# An antibody Fv against an apicomplexan acyl-CoA binding protein

## The starting design and how it sits

We begin with an antibody Fv set against the helices and an adjoining loop of a putative acyl-CoA binding protein from Apicomplexa.

Here is the target, possibly one domain of the protein: MLDQDFQNATKYVAETKSMKVTNDQKLSFYKYYKQATVGDCNTERPGFYKLEEKAKWDSWNSVKGMSSDAAKEAYVNLLTSIQPSWRG

And here is our starting design: VH: EVQLVESGGGLVQPGGSLRLSCAASGFTISDDVMHWVRQAPGKGLEWVARISLRESSTRYADSVKGRFTISADTSKNTAYLQMNSLRAEDTAVYYCARQPEGKPGSYGSFDYWGQGTLVTVSS VL: DIQMTQSPSSLSASVGDRVTITCRASQDIKDELLNWLAWYQQKPGKAPKLLIYWAISLQSGVPSRFSGSGSGTDFTLTISSLQPEDFATYYCQQSYDDSYTFGQGTKVEIK

Structure prediction before any mutation:
């Protein structure tokens, strides 16, 4: 149920180019996806002039310790808050 | 409270030298990137130089390469701009500014600026 | 270097008007997620003040009448209802590469 909800949500976000999101929402989709699929941030913080990679890394590192299921739920809840009808 | 205070500006003849200082408080300059930006009278903003102590790197605008050197003294929490071989076109108000790096923030933008110090290069 | 071209160079408007300022980059300044474009306000005799970062994100303490839009090469700063304190010069800046180029500035004068 949650796993299928998460898979459907990630597909919807990837395919829906018209969805309006703030920068904070973009980074939050990224951090929850990484925490759900990879787990705790396990790479070194990017070097000086990789600014977007650093922003993404900091976002992912900020949810260190969150379980995969909690991250999946957070991802789905974020999408639902932006697009309540995303399920259909 | 983050504050940046520039000093060291003044009147200098062409070919002369000045050293500008940017004293920082409310954050540690080794955590973030420090910049110098100048503005000639009645003109727009021109980026001059930056220093990242975390990366041990500096960069300069082409217009100042070989003449200006950016540096920092962490014990004084102060950045510097050594300006040599000054020219009339270097006349400007010089601002120091902070770009966040060490903590999450508005990466790529300058969130705090000093009030500037005037450098006048005139015979 | 990435050139940043602002337009118009100056404008006059009345209090309450909607004002738009454009900024065009000579190349794409968007990564996967973020546009590396900032907007600054500079009042006469004062240092610049950050208004907007990542093209659309409003800096803390900045009034909500300021907004940013655009992506890639074309960006807009909008002041939804011009106030007397908004008399200033506005600059865009790219930070996509390590050269931090500013636009030429747009002077906003209140009629």
């Amino acid at each position: 149920m949650l796993d299928q909800d998460f898979q459907n949500a990630t597909k919807y976000v990837a395919e829906t180019k018209s969805m309006k999101v703030t920068n904070d929402q973009k980074l939050s989709f990224y951090k929850y996806y990484k925490q759900a699929t990879v787990g705790d941030c396990n790479t070194e913080r990017p070097g000086f002039y990789k600014l977007e990679e650093k922003a993404k890394w900091d976002s992912w590192n900020s949810v260190k310790g969150m379980s995969s299921d909690a991250a999946k739920e957070a991802y789905v809840n974020l999408l639902t808050s932006i697009q309540p009808s995303w399920r259909g | 409270e983050v504050q940046l205070v520039e000093s060291g500006g003044g009147l200098v003849q062409p070919g002369g030298s000045l050293r500008l200082s940017c004293a920082a408080s409310g954050f540690t300059i080794s955590d973030d990137v420090m910049h110098w930006v100048r503005q000639a009278p009645g003109k727009g903003l021109e980026w001059v130089a930056r220093i990242s102590l975390r990366e041990s790197s500096t960069r300069y605008a082409d217009s100042v390469k070989g003449r200006f050197t950016i540096s920092a003294d962490t014990s004084k929490n102060t950045a510097y701009l050594q300006m040599n071989s000054l020219r009339a076109e270097d006349t400007a108000v010089y601002y120091c500014a902070r770009q966040p790096e060490g903590k999450p923030g508005s990466y790529g933008s300058f969130d705090y600026w000093g009030q500037g110090t005037l450098v006048t290069v005139s015979s | 270097d990435i050139q940043m071209t602002q337009s118009p160079s100056s404008l006059s408007a009345s209090v309450g008007d909607r004002v738009t300022i454009t900024c065009r980059a000579s190349q794409d300044i968007k990564d996967e997620l973020l546009n590396w474009l900032a907007w600054y306000q500079q009042k006469p005799g004062k240092a610049p003040k950050l208004l907007i970062y990542w093209a659309i994100s409003l800096q803390s303490g900045v009034p909500s009448r300021f907004s940013g839009s655009g992506s890639g090469t074309d960006f807009t700063l909008t002041i939804s209802s011009l106030q007397p304190e908004d008399f200033a010069t506005y600059y865009c800046q790219q930070s996509y590469d390590d050269s931090y180029t500013f636009g030429q500035g747009t002077k906003v004068e209140i009629k």

Every structure and binding change we discuss is computed, and nothing is measured at the bench. Numbering runs sequentially along each chain, without an antibody numbering scheme. Binder residues carry HC or LC, for heavy or light chain, and unlabelled residues belong to the target.

The heavy chain gathers around Phe48 in the target's loop, while CDR-H3 reaches Arg45 and the helical residues Lys54, Ala55 and Asp58. On the light chain, CDR-L1 crowds around Glu52, CDR-L2 meets Asn23, and CDR-L3 rests against Tyr49. We compare each variant with the incumbent, the best design so far.

## CDR-L1, CDR-H3 and the target helices

The binder bearing HC P104I + LC D31L + LC W36L is predicted to stick less well than the incumbent. HC Ile104 still touches Asp58, and LC Leu31 removes a negative charge beside Glu52. But LC Leu36 reaches only Leu51, where tryptophan also covered Glu52, and that lost surface may outweigh any electrostatic relief.

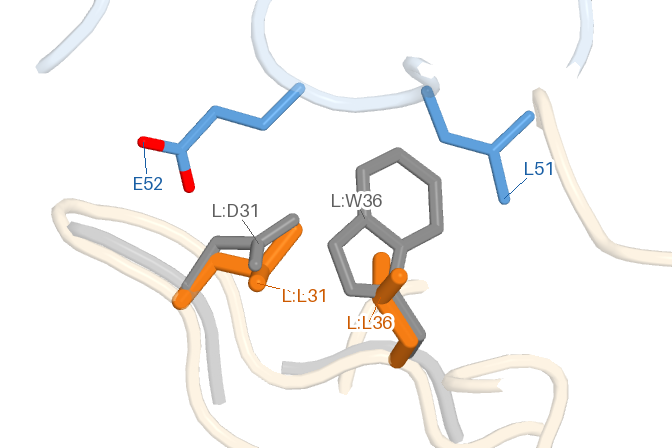
LC W36L and LC D31L near Leu51 and Glu52, with old side chains gray, new ones orange and target residues blue. Dashes in these pictures mark polar contacts in a single prediction; only those that persist from model to model count as bonds in the text.

With HC G102F + HC Y107R + LC L33F, the predicted grip loosens sharply. No reliable pose emerges, so we can only consider what is at stake. HC Tyr107 normally hydrogen-bonds to Arg45 and Asp58, and an arginine there could repel Arg45 and Lys54. The two phenylalanines might also crowd the interface.

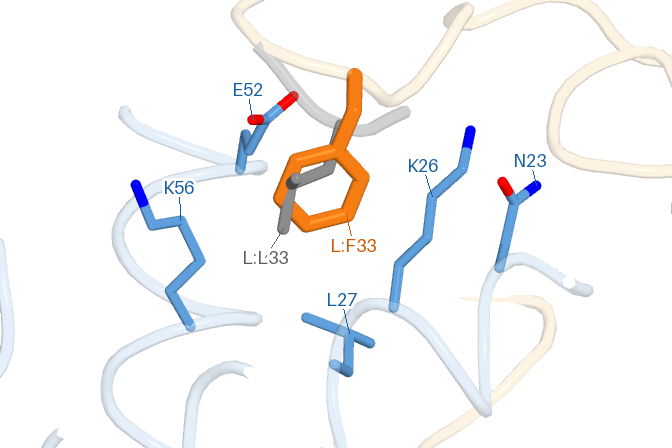
LC L33F beside Asn23, Lys26, Leu27, Glu52 and Lys56.

For HC S52K + LC W54K + LC I56P, predicted binding goes far down, again without a trustworthy pose. The incumbent uses HC Ser52 against Phe48, LC Trp54 against Asn23, Leu27 and Ala55, and LC Ile56 against Asn23. Lysines may suit those packing roles poorly, and proline could distort CDR-L2.

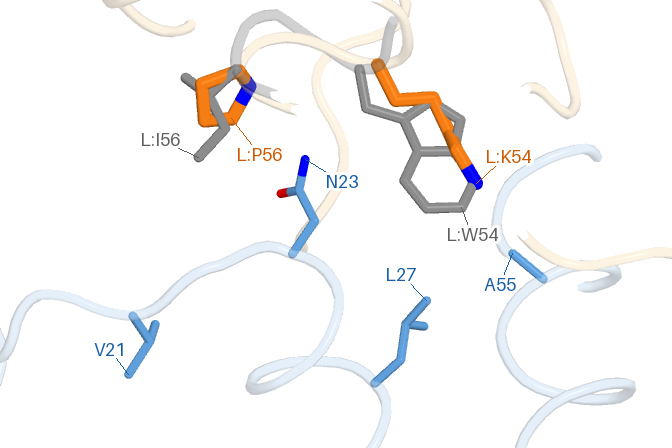
LC W54K and LC I56P near Asn23, Leu27 and Ala55, with the variant laid onto the earlier design's pose.

The effect of HC E101Q + LC L33I + LC Y96E is computed to be unfavorable. At HC 101, the salt bridge to Lys54 becomes a hydrogen bond and the packing on Phe48 disappears, a plausible cost. LC Ile33 also gives up a backbone hydrogen bond to Lys26, while LC 96 has no lasting contact either way.

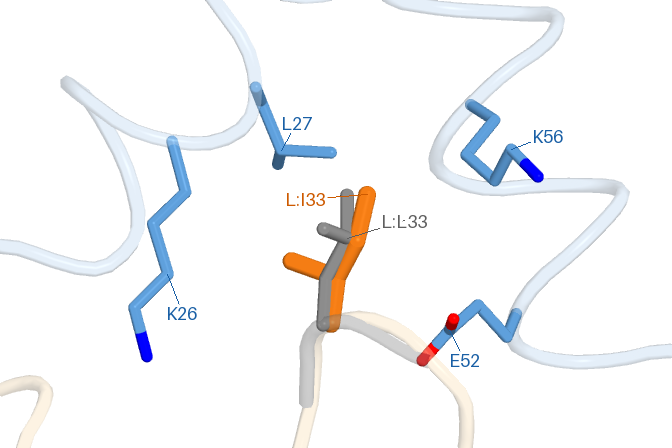
LC L33I among Lys26, Leu27, Glu52 and Lys56.

Carrying HC Y107G + LC L34M + LC D98Y, the binder is expected to hold far worse, and it cannot be placed with confidence. Glycine removes the whole ring that lies across Lys54, Ala55 and Asp58. That is a natural suspect, but the residues touching Asn23, Glu52 and Tyr49 change too.

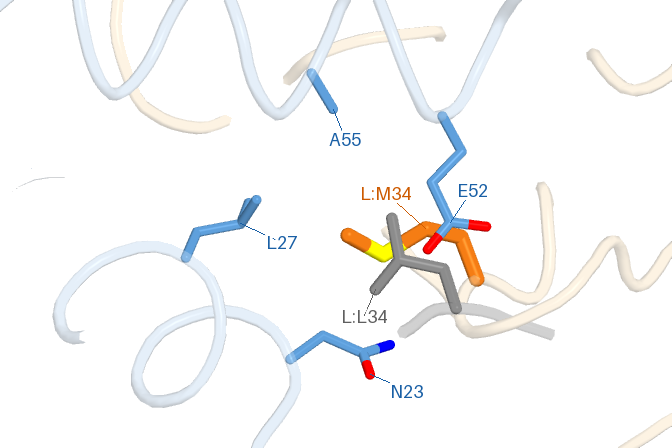
LC L34M near Asn23, Leu27, Glu52 and Ala55.

The modelled grip of the LC L34F variant loosens. The ring keeps leucine's contacts with Asn23 and Glu52 and adds Leu27. Over on the heavy chain, though, HC Pro104 leaves Asp58 and HC Tyr107 loses its hydrogen bond to Arg45. Extra bulk here may shift how the whole Fv sits.

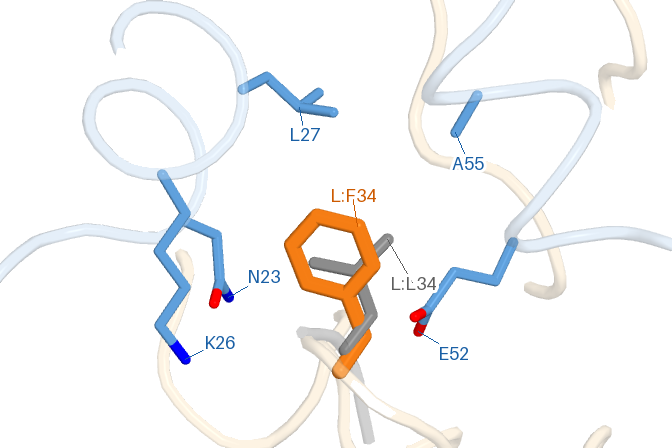
LC L34F beside Asn23, Lys26, Leu27, Glu52 and Ala55.

With LC L34D + LC W54Y + LC I56T, computed binding falls a long way, and no dependable pose remains. All three positions normally pack on Asn23, and each becomes more polar. The aspartate would also bring negative charge beside Glu52, which may add to the penalty.

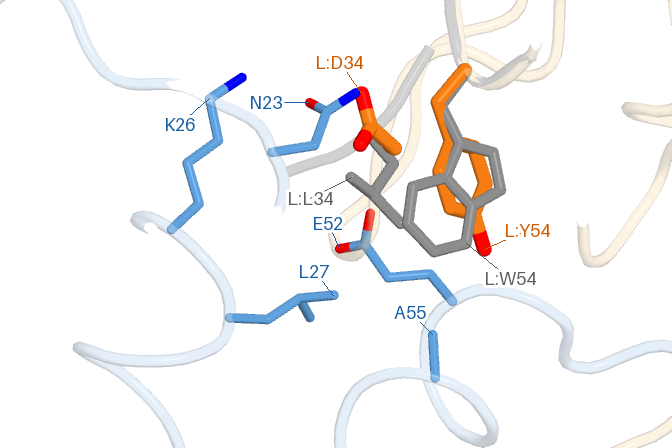
LC W54Y and LC L34D near Asn23, Leu27 and Glu52, with the variant laid onto the earlier design's pose.

Taken alone, HC Y107Q is unfavorable for predicted binding. Glutamine still hydrogen-bonds to Asp58, but it loses the bond to Arg45 and the packing on Lys54, Ala55 and Asp58. A polar tip alone apparently cannot replace a broad ring that carries one.

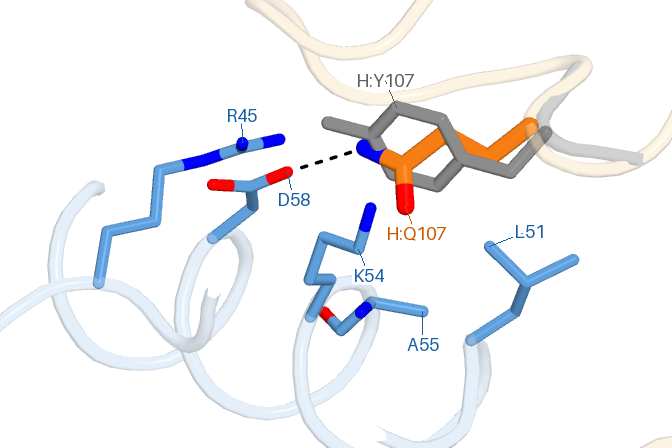
HC Y107Q with Arg45, Leu51, Lys54, Ala55 and Asp58.

The binder bearing HC Q99E + HC S106T + LC D31G is predicted to stick better, and it becomes the incumbent. Neither heavy-chain position makes much contact. Glycine removes a carboxylate beside Glu52, LC Glu32 no longer sits close to that charge, and LC Trp36 gains a hydrogen bond to it. LC Leu33 trades packing on Glu52 for Tyr30.

Reduced repulsion is a reasonable inference, although LC D31L also removed the charge, in a combination that fared worse. Neither variant isolates the position.

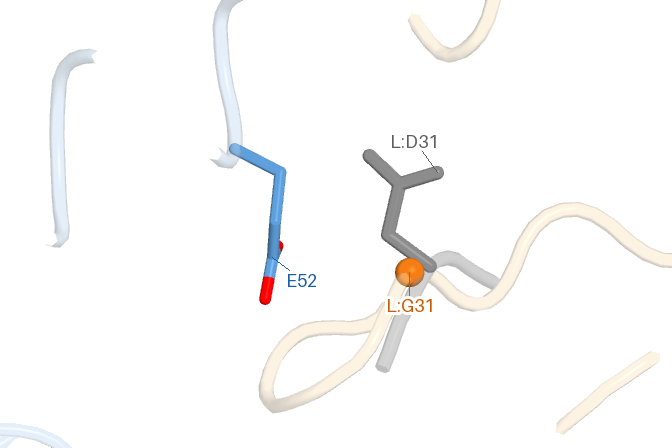
LC D31G next to Glu52.

## The Phe48 loop and its neighbours

With HC E55T, the predicted grip neither tightens nor loosens appreciably, so the incumbent stays. Glutamate here packs on Gly47 and Phe48, while threonine keeps only Phe48. The acid seems dispensable at this position.

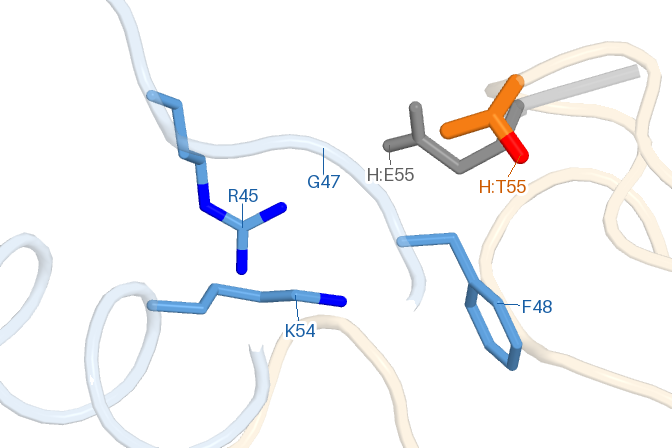
HC E55T near Arg45, Gly47, Phe48 and Lys54.

For HC S57T + LC S57V + LC S95V, expected binding drops steeply, with no convincing pose. HC Ser57 only grazes Phe48, but LC Ser57 hydrogen-bonds to Asn23, which a valine side chain cannot do. LC Ser95 bonds to Tyr49 through its backbone, and a branched replacement might disturb that geometry.

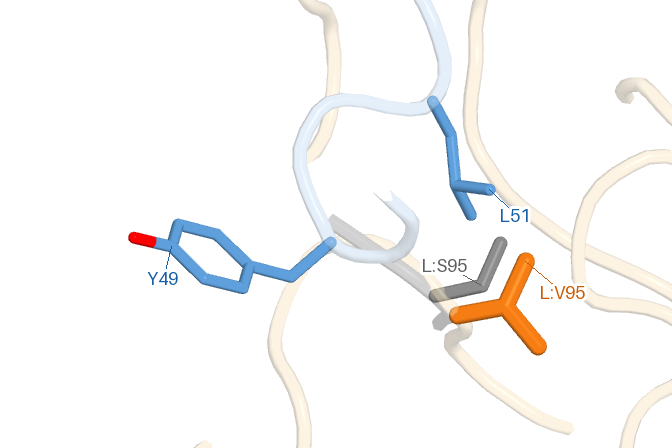
LC S95V beside Tyr49 and Leu51.

The computed effect of HC S52I + HC Y107H + LC W54H is strongly unfavorable. HC Ile52 loses touch with Phe48. HC His107 retains only packing on Ala55, and LC His54 only its backbone hydrogen bond to Asn23. The smaller rings seem unable to cover the same ground, and new contacts from HC Glu101 do not make up the difference.

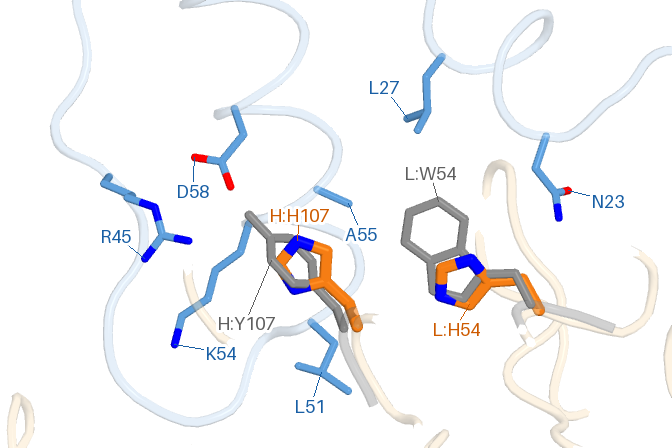
HC Y107H and LC W54H with Asn23, Leu27, Arg45, Lys54, Ala55 and Asp58.

A binder with HC E55D + HC Y107F + LC E32L is predicted to hold far worse than the incumbent. HC Phe107 still packs on the helix, but without a hydroxyl it cannot bond to Arg45 or Asp58. LC Leu32 forfeits the salt bridge to Lys56, and HC Asp55 swaps packing for a hydrogen bond to the backbone of Phe48. The lost polar links probably matter, though we cannot apportion the cost.

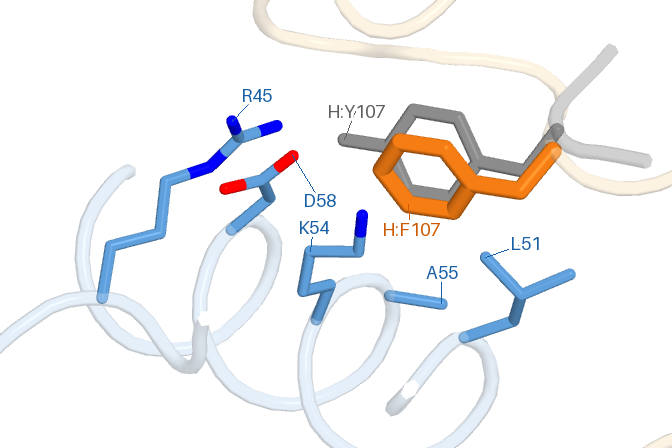
HC Y107F among Arg45, Leu51, Lys54, Ala55 and Asp58.

The modelled grip of the HC S57F variant is about unchanged, and we keep the incumbent. The new ring packs on Phe48, and HC Glu101 gains a salt bridge to Arg45. Meanwhile LC Ser95, LC Asp97 and LC Tyr100 lose their contacts with Tyr49, so gains and losses may cancel.

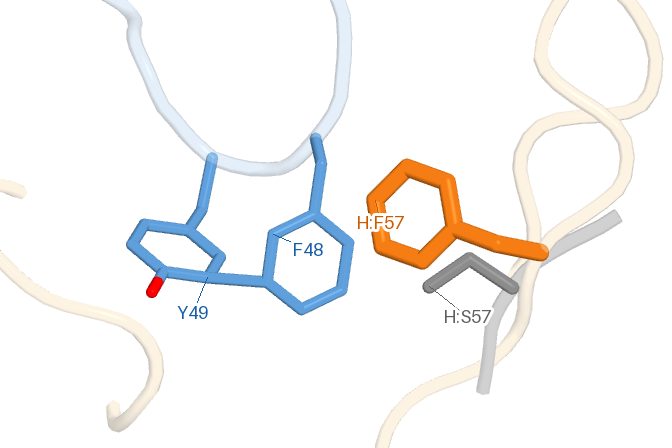
HC S57F beside Phe48 and Tyr49.

With HC E55R + HC Y107N + LC S95I, predicted binding goes far down. HC Arg55 still lies against Phe48, but HC Asn107 makes no sustained contact. CDR-L3 also loses hydrogen bonds and packing at Tyr49. Giving up two separate footholds could account for so large a drop.

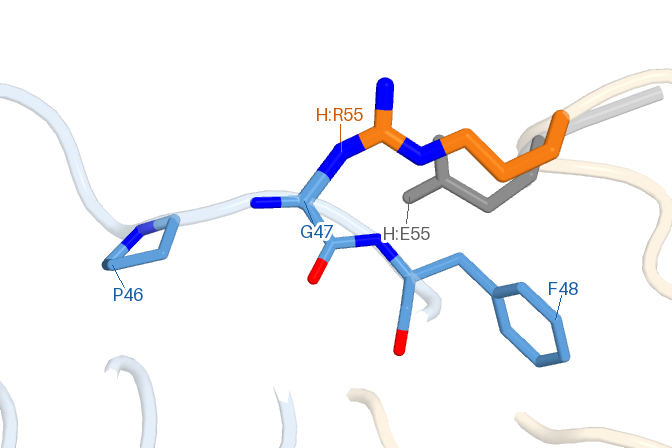
HC E55R near Pro46, Gly47 and Phe48, with the old binder laid onto the new pose.

## The light chain near Glu52 and Asn23

By itself, LC W36Y is strongly unfavorable for computed binding. Tyrosine still packs on Leu51 and Glu52, but its hydrogen bond goes to the backbone of Glu52. LC Glu32 again lies near that residue's negative charge, and the packing of HC Tyr107 on Lys54 and LC Leu33 on Tyr30 is lost. The indole may set the local geometry, although these shifts hardly explain the size of the loss.

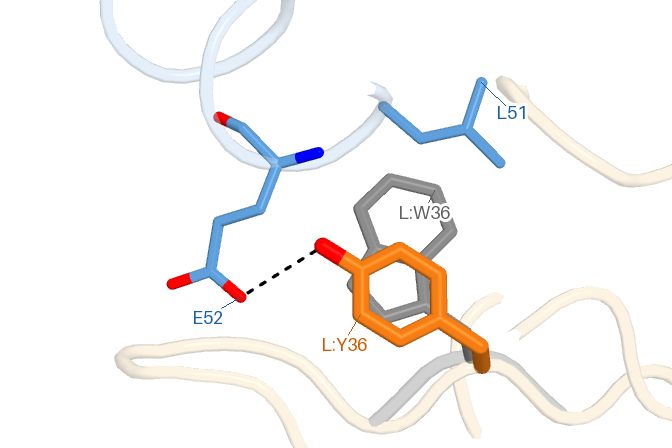
LC W36Y against Leu51 and Glu52.

The binder bearing LC Y53T is expected to stick better, and it takes over as the incumbent. This framework tyrosine only brushes Asn23, and threonine makes no regular contact. Elsewhere, HC Glu101 gains a salt bridge to Arg45, HC Pro104 meets Ala55 and HC Tyr107 meets Leu51, while LC Leu33 leaves Tyr30. The benefit looks indirect, perhaps from CDR-H3 settling differently.

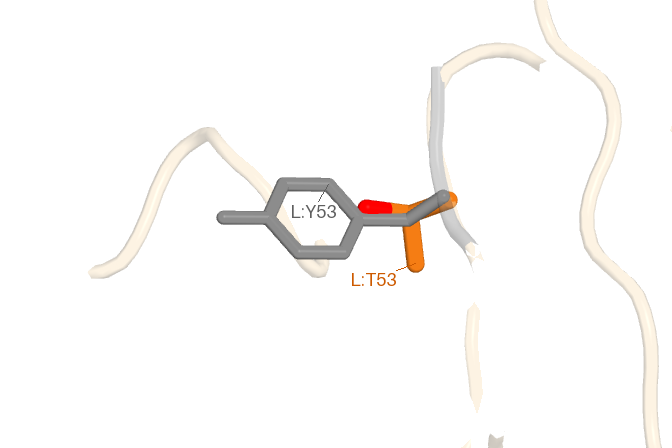
LC Y53T, with no target residue close enough to be drawn.

## CDR-H2 and Phe48

With HC S52Y + HC E55W + LC S99P, the predicted grip tightens, and all three substitutions are kept. In the design they replace, HC Ser52 has no steady contact and HC Glu55 forms a salt bridge with Lys54. Now HC Tyr52 packs on Phe48, and HC Trp55 covers Gly47 and Phe48.

HC Glu101 also gains a backbone hydrogen bond to Arg45, while the recent CDR-H3 contacts with Ala55 and Leu51 go. Enclosing Phe48 in aromatic rings plausibly repays those losses and the salt bridge, but LC Pro99, though out of contact, could contribute by stiffening its loop.

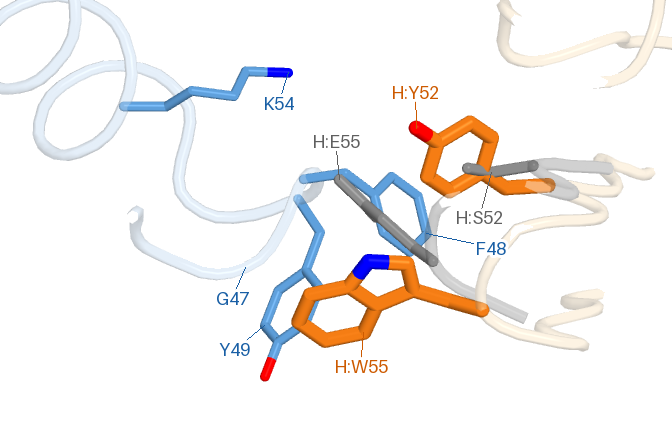
HC E55W and HC S52Y around Gly47, Phe48, Tyr49 and Lys54.

## The interface as a whole

That variant is our best overall, with a confidently modelled interface and predicted binding far above the start. It carries HC S52Y + E55W + Q99E + S106T and LC D31G + Y53T + S99P.

Here is its sequence: VH: EVQLVESGGGLVQPGGSLRLSCAASGFTISDDVMHWVRQAPGKGLEWVARIYLRWSSTRYADSVKGRFTISADTSKNTAYLQMNSLRAEDTAVYYCAREPEGKPGTYGSFDYWGQGTLVTVSS VL: DIQMTQSPSSLSASVGDRVTITCRASQDIKGELLNWLAWYQQKPGKAPKLLITWAISLQSGVPSRFSGSGSGTDFTLTISSLQPEDFATYYCQQSYDDPYTFGQGTKVEIK

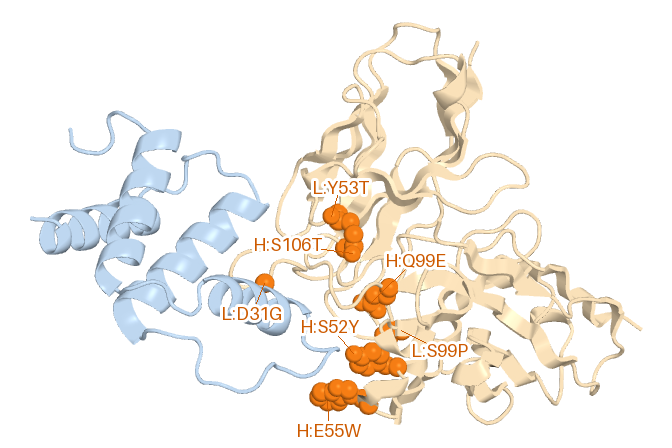
The whole final complex, with the target pale blue, the binder pale orange and side chains that differ from the start as orange spheres.

So what does this target want? Around Phe48, the predictions favor aromatic side chains at HC 52 and HC 55, tested as a pair, alongside HC Val33 and HC Arg50. Another ring at HC 57 brings no net gain where it is tried. In CDR-H3, they favor an acid at HC 101 for Arg45 and Lys54, and tyrosine at HC 107, whose ring packs on the helix while its hydroxyl links Arg45 and Asp58.

On the light chain, they favor tryptophan at LC 36 against Leu51 and Glu52, leucine at LC 34, and a small residue at framework position LC 53. The best design also has a small, uncharged residue at LC 31 and keeps LC Glu32 for Lys56, LC Leu33 for Lys26 and Tyr30, and LC Trp54, LC Ile56 and LC Ser57 around Asn23, though these are only changed in combinations.

The predictions argue against bringing negative charge toward Glu52, adding bulk at LC 34, and replacing HC Tyr107 or either light-chain tryptophan at this interface, even with another ring.